User: The target is the sulfur carrier protein ThiS: MNISVNGEPRQVAPGTPLDDVVRTLTAAPSGVAAALNETVVPRTRWSSTSLAEGDRVEILTAVQGG

The starting nanobody, numbered sequentially along its chain, is: QVQLQESGGGLEQPGGSLRLSCATSGVGLVPVANGWYRQAPGKQRELVATFKLSSTKFYADFVEGRFTISRDNAKNTVYLQMNGLRPEDTAVYYCHAEMYDLDTEVETDYWGQGTQVTVSS

Computed backbone of the complex, before any changes:
């Protein structure tokens, strides 16, 4: 099925959780936020949030020190 | 402590260019939206441009294609490239950010102190 991640097309298996997509983009998921269709999804809900055809995922990095 | 520091303002001639910068501190917070606003003397603060999430941009009608908002995530800095400046663009320009706290899950608005842009008539 087709989704977008940060504006770029991506294919994932049906039923893929948001958590899987986040982990393909960062090894440090505690330092990012994820939004699904313009709504931030709290980290505790990423593994229970299944993606659907046409979903827009955006992964946003926290401000880094130094 | 979240701080937004604007820079790049100044005096310019009509038709000139300026690049405004807004550096963001606040380690552990996520800028889910950024914006530039302006306020001329005796007027209300008005939206100039916004950058939402990773890529969505919006511009006020008066921008007429002259300004471009962008974000450099590595530098935690938002820019406003201002071309074709006009005397009516004279104002204090304010940086704005909506910051999402990863621990509390709260979004909070923050504002810079402003940078003066003056375009001579």
């Amino acid at each position: 099925m087709n989704i977008s991640v940060n504006g770029e097309p991506r294919q994932v298996a049906p039923g893929t959780p948001l958590d899987d997509v986040v982990r393909t983009l960062t090894a440090a998921p505690s330092g990012v936020a994820a939004a699904l269709n313009e709504t931030v999804v709290p980290r505790t809900r990423w593994s229970s949030t299944s993606l659907a055809e046409g979903d827009r995922v955006e992964i946003l990095t926290a401000v880094q020190g130094g | 402590q979240v701080q937004l520091q604007e820079s790049g303002g100044g005096l310019e001639q009509p038709g000139g260019s300026l690049r405004l910068s807004c550096a963001t501190s606040g380690v552990g917070l996520v800028p889910v939206a950024n914006g530039w606003y302006r306020q001329a003397p005796g007027k209300q603060r008005e939206l100039v441009a916004t950058f939402k999430l990773s890529s969505t941009k919006f511009y006020a009608d008066f921008v007429e294609g002259r300004f471009t908002i962008s974000r450099d995530n590595a530098k935690n800095t938002v820019y406003l490239q201002m071309n074709g400046l006009r005397p009516e663009d004279t104002a204090v320009y304010y940086c704005h950010a909506e910051m999402y706290d990863l621990d509390t899950e709260v979004e909070t608005d923050y504002w810079g102190q402003g940078t003066q842009v003056t375009v001579s008539s």

Advisor: None of these binders has been made or tested, so all structures and binding effects are predictions.

User: One design combines G26R, G28E and L29I in CDR1 with L102T in CDR3. G26 grazes target V63, G28 and L29 form backbone hydrogen bonds with it, and L102 lies against target G31, V32 and A33. How does it rank against the starting template?

Advisor: Below it in predicted binding, with no reliable pose. Losing flexible glycines or a greasy leucine could each hurt, but the swaps cannot be separated.

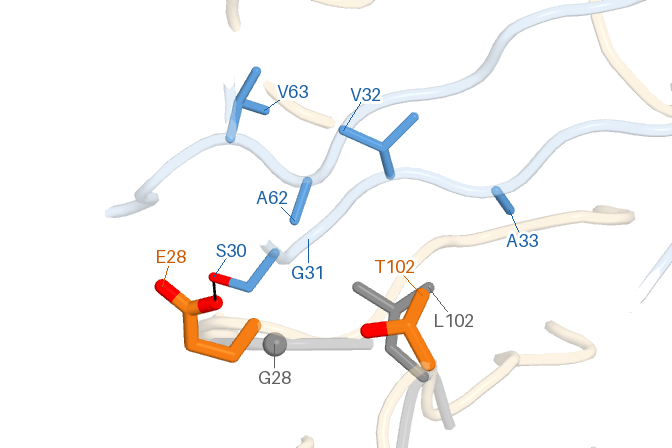
L102T and G28E near target G31, V32, A33 and V63, with old side chains gray, new ones orange and target residues blue. These views use one predicted model apiece and draw its polar contacts as dashes; the text follows the consensus of the predictions, so the two can differ.

User: V30 in CDR1 rests on target A33, L60 and A62. Is V30T an improvement or a regression?

Advisor: A predicted regression, and the binder's placement becomes uncertain. Threonine has nearly valine's shape, so the likely cost is a hydroxyl in a nonpolar patch.

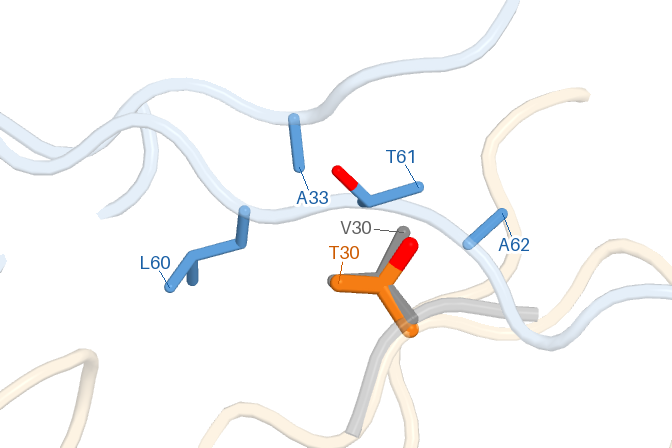
V30T beside target A33, L60 and A62.

User: Does V30W, on that same patch, lose affinity?

Advisor: Yes, affinity is predicted to fall, and no dependable complex emerges. Tryptophan is hydrophobic but probably too bulky here.

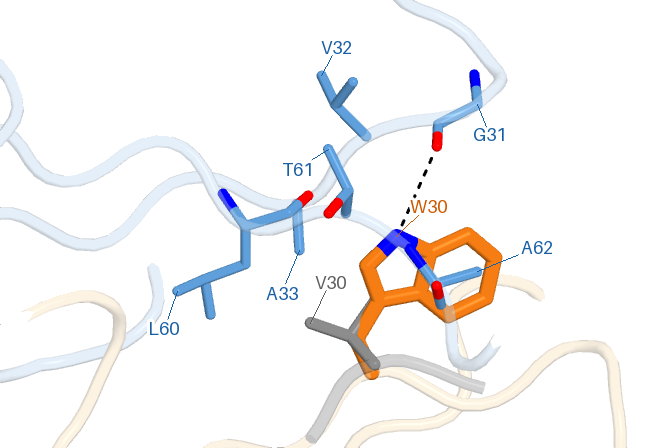
V30W with target A33, L60 and A62.

User: S54 in CDR2 touches target E58, hydrogen bonding through both backbone and side chain. What is the impact of S54P?

Advisor: Most likely negative, with no convincing pose. Proline lacks a backbone NH and restricts the loop, which may break the backbone bond to E58.

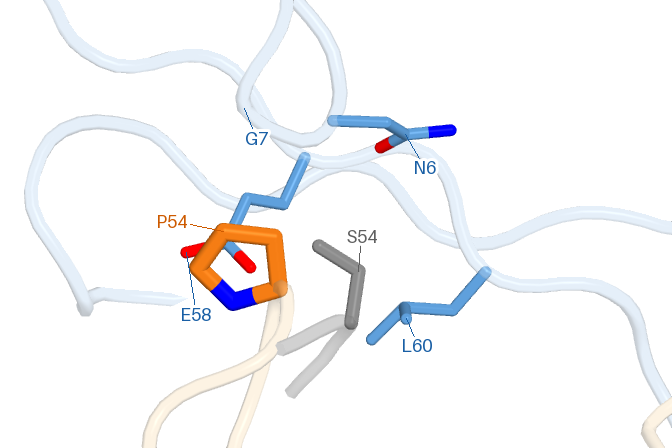
S54P near target E58 and L60, with the variant laid onto the template's pose.

User: E98 in CDR3 has no steady contact with the target. Up, down or flat for E98D?

Advisor: Flat, by prediction. D98 stays out of contact too, so shortening the acid plausibly matters little. Elsewhere, binder K52 gains a salt bridge to target E38 and L102 loses target V32. The template stays.

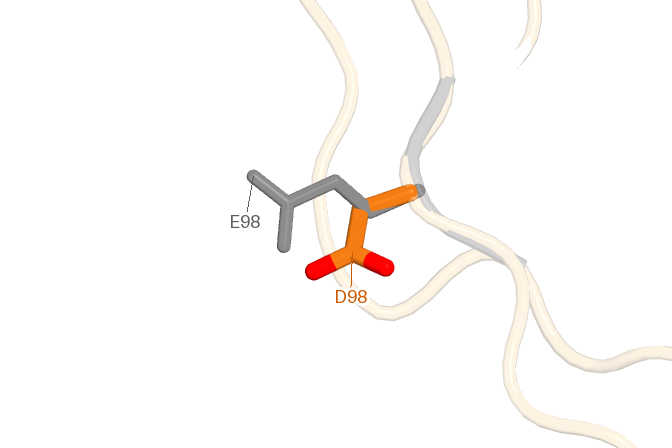
E98D, with no target residue close enough to draw.

User: Where does L102M rank, given leucine's contacts with target G31, V32 and A33?

Advisor: Level with the template in predicted binding, so it is not adopted. Methionine keeps V32 and A33 but not G31, while binder L53 picks up target L60. A flexible, nonpolar chain of similar size seems an adequate substitute.

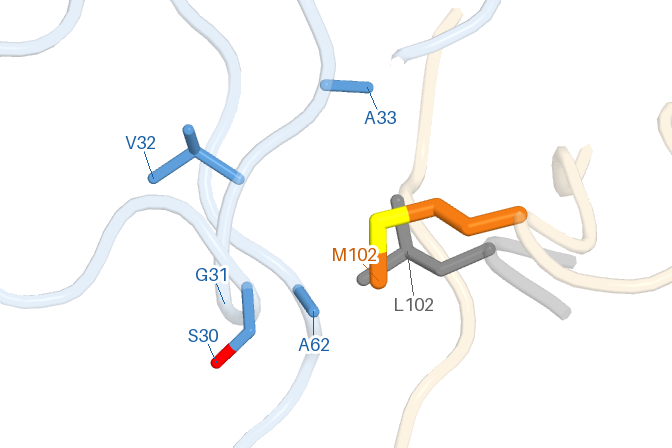
L102M alongside target G31, V32 and A33.

User: Is L102Y, replacing the same leucine, a step forward or back?

Advisor: Back, the predictions say. Tyrosine touches target G31 and hydrogen bonds to its backbone, but gives up V32 and A33. Binder P31 and L53 gain contact with target V63 and L60, respectively. The ring probably fits less well than an aliphatic chain, and the new bond does not compensate.

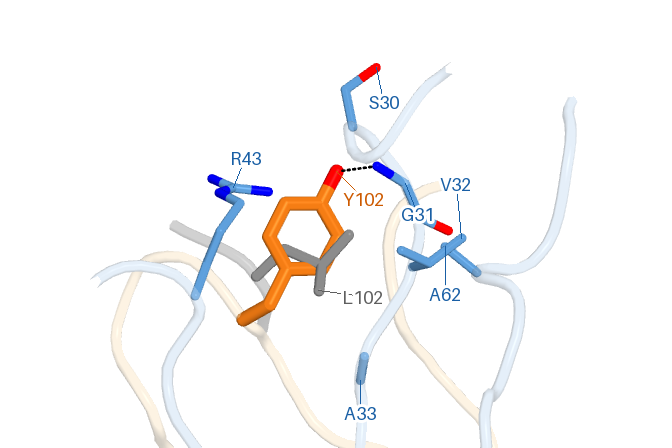
L102Y near target G31, V32 and A33.

User: Does V30F cost affinity at valine's site on target A33, L60 and A62?

Advisor: Yes, a loss is expected, and the pose is unresolved. As with tryptophan, there seems to be too little room for a ring.

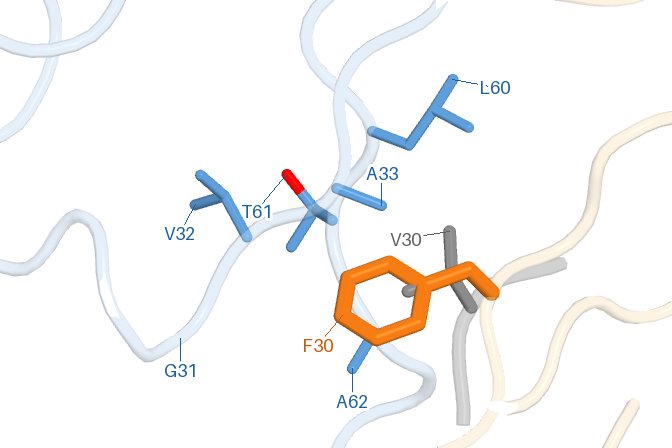
V30F facing target A33, L60 and A62.

User: And the effect of V30I at that site?

Advisor: Negative, most likely. Isoleucine keeps valine's partners and adds target V32 and T61. Binder V27 reaches target Q64, while L102 loses V32. Even one extra carbon may crowd the site, so more contact need not mean a better fit.

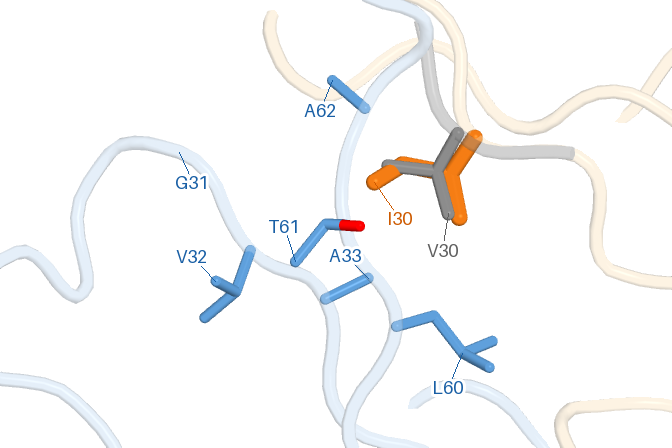
V30I among target V32, A33, L60, T61 and A62.

User: E107 in CDR3 only brushes target V40. Does E107F send binding up, down or leave it flat?

Advisor: Up, as modelled. F107 settles against V40, and binder V27 gains target Q64. A nonpolar ring probably covers that valine better than a carboxylate can. This becomes the template.

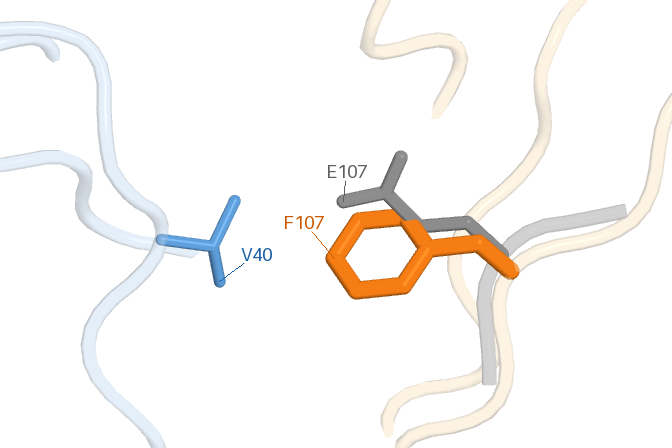
E107F next to target V40.

User: Take G28N, L53M, S54T and F107D together. G28 bonds to the backbone of target V63, L53 contacts target A35, E38, E58 and L60, S54 bonds to E58, and F107 covers V40. How does this rank?

Advisor: Below the template in predicted binding. M53 and T54 preserve their predecessors' contacts, and T54 adds L60. But N28 loses the backbone bond and just skims target A62, D107 leaves V40, and binder V27 loses target Q64 and G65. Putting an acid back at 107 is a plausible cause, though no swap is isolated.

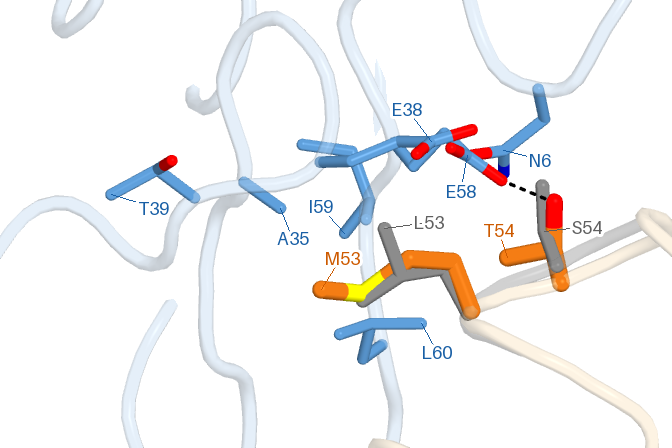
L53M and S54T near target A35, E38, E58 and L60.

User: Another design has L29V, P31I, S54G and T56R. L29 bonds to the backbone of target V63, P31 lightly touches target T61 and V63, S54 bonds to target E58, and T56 in CDR2 has no steady partner. Improvement or regression?

Advisor: A predicted improvement, and all four swaps enter the template. V29 keeps the backbone bond, and both it and I31 press against V63. G54 retains only the backbone bond to E58, while R56 meets target E38. Binder G28 loses its bond to V63, and V27 loses target Q64 and G65. Nonpolar cover for V63 and a positive charge near E38 may both help, but the credit belongs to the set.

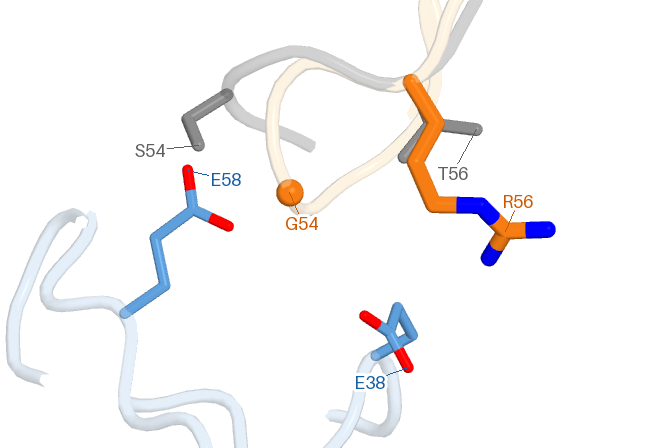
S54G and T56R near target E38 and E58, with the old binder laid onto the new pose.

User: V30 now sits on target A33, L60 and T61. Does V30M give up affinity?

Advisor: Yes, the predicted loss is large, with no trustworthy pose. Even a flexible chain appears too long for this site.

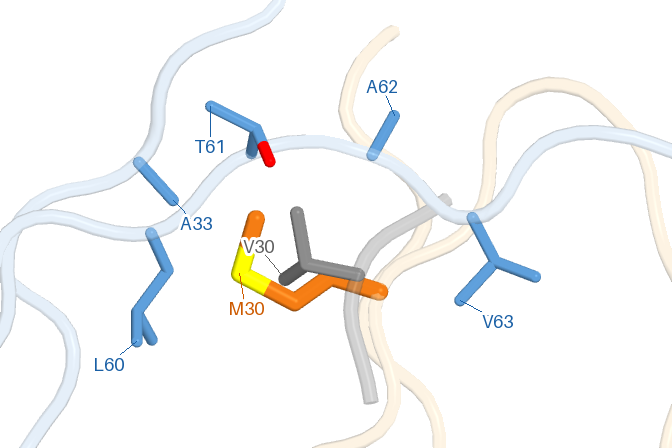
V30M beside target A33, L60 and T61.

User: L102 still contacts target G31, V32 and A33. What does L102F do to binding?

Advisor: The predicted effect is strongly negative, and the binder finds no settled position. Together with tyrosine, this suggests the surface suits aromatic rings poorly.

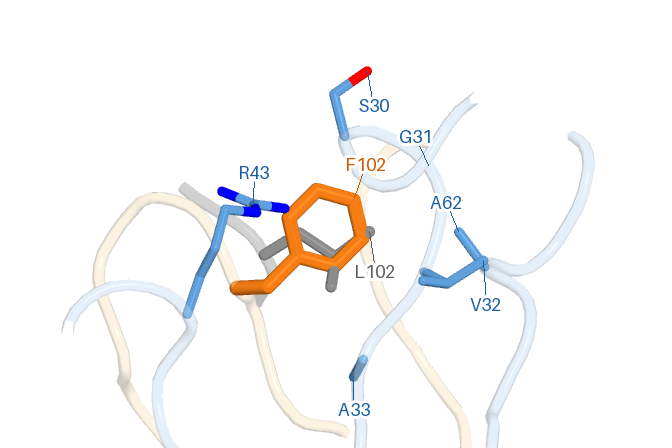
L102F with target G31, V32 and A33.

User: M99 in CDR3 makes no lasting target contact. Up, down or flat for M99L?

Advisor: Up in the predictions, and it joins the template. L99 makes no steady contact either, and binder V29 loses its packing against target V63, so contacts do not explain the gain. An effect on the loop's shape is only a guess.

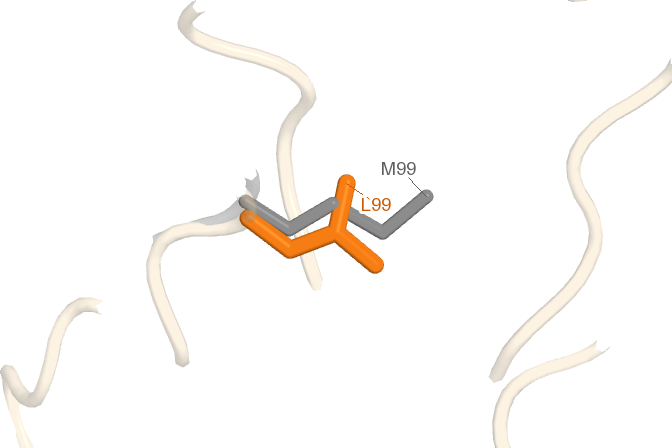
M99L, with no target residue near enough to show.

User: Consider G26P, V30S, L53A and L102R. G26 skims target V63, Q64 and G65, V30 rests on target A33, L60 and A62, L53 on E38 and L60, and L102 on G31, V32 and A33. Where does it rank?

Advisor: Far below the template in predicted binding, without a credible pose. Shrinking hydrophobic side chains or making them polar probably strips the interface, though their shares and the proline's are unknown.

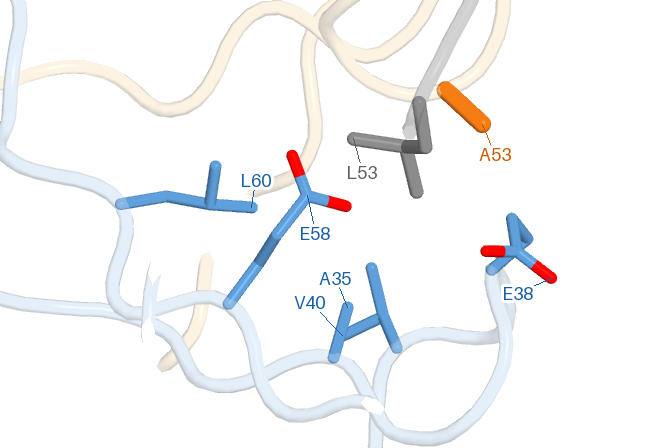
L53A near target E38 and L60, with the variant laid onto the template's pose.

User: What about V29Y, I31R, Y100I and E105W? V29 bonds to target V63 and I31 leans on it. In CDR3, Y100 lies on target A33 and V40, and E105 on target P42. Better or worse?

Advisor: Much worse, as computed, and the binding mode is unclear. Bulk and charge beside V63, or loss of the ring at 100, might be responsible, but no single swap can be blamed.

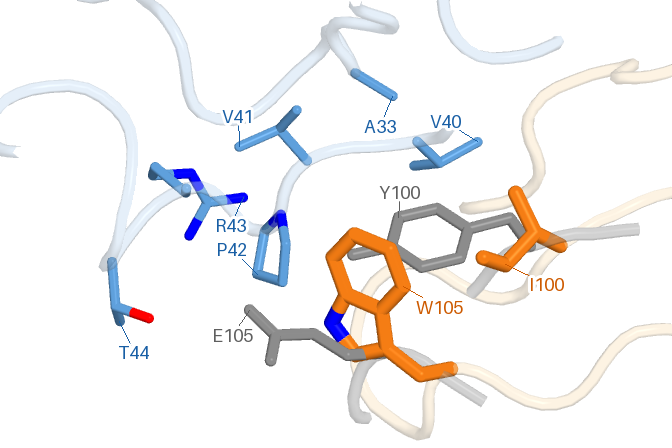
E105W and Y100I near target A33, V40 and P42.

User: V29 has its backbone bond to target V63. Does V29L, restoring the starting residue, lose affinity?

Advisor: Yes, the modelled drop is large. L29 keeps the bond, binder G28 regains its own to V63, and R56 forms a salt bridge with target E38. In CDR2, however, L53 loses target L60 and G54 loses its bond to target E58. Leucine may shift how the binder sits, which suggests valine matters in this template.

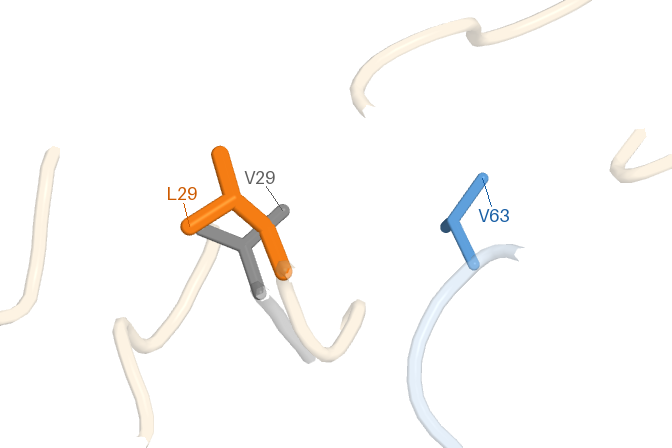
V29L next to target V63.

User: G54 contributes just a backbone bond to target E58. What is the impact of G54I?

Advisor: Negligible, most likely, so the template stands. I54 keeps the bond and touches target N6, E58 and L60. Binder L53 gains target A35 and E58, R56 forms a salt bridge with E38, and L102 loses target V32. The backbone bond, available to glycine, serine, threonine and isoleucine but probably not proline, seems to matter more than side-chain size.

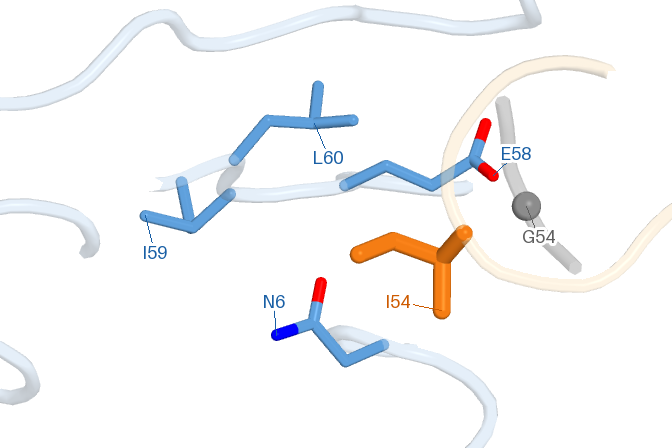
G54I near target N6, E58 and L60, with the old binder laid onto the new pose.

User: Which design is best overall?

Advisor: The one carrying L29V, P31I, S54G, T56R, M99L and E107F. It has a confidently modelled interface and is predicted to bind far better than the start: QVQLQESGGGLEQPGGSLRLSCATSGVGVVIVANGWYRQAPGKQRELVATFKLGSRKFYADFVEGRFTISRDNAKNTVYLQMNGLRPEDTAVYYCHAELYDLDTEVFTDYWGQGTQVTVSS

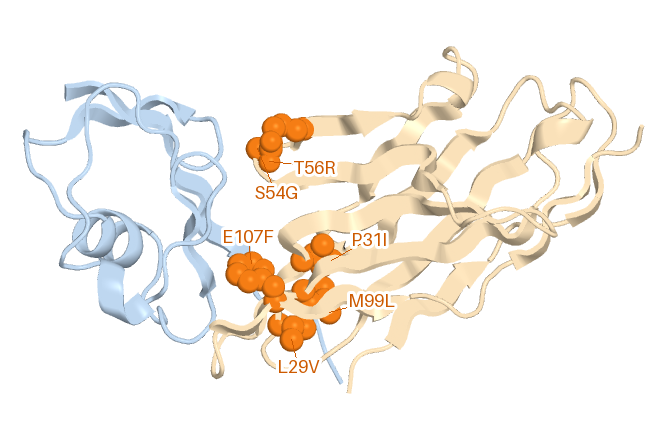
The whole final complex, with the target pale blue, the binder pale orange and side chains that differ from the start as orange spheres.

User: What does this target want from a binder?

Advisor: The predictions favor closely sized nonpolar side chains, supported by backbone hydrogen bonds. In CDR1, they favor V30 on target A33, L60 and A62, and V29 bonded to the backbone of target V63, which I31 and framework N76 also touch. In CDR2, L53 contacts target E38 and L60, position 54 needs a backbone able to bond to target E58, and R56 sits by E38, although its individual value is untested.

In CDR3, they favor leucine or methionine at 102 against target V32 and A33, phenylalanine over an acid at 107 on target V40, and leucine at 99, away from the interface. Y100 on target A33 and V40 and E105 on target P42 complete the contact surface, though neither is swapped alone.

They disfavor anything larger or more polar than valine at 30, leucine at 29 in the later template, proline at 54 and aromatic rings at 102. Extra contacts or a new salt bridge do not by themselves bring better predicted binding.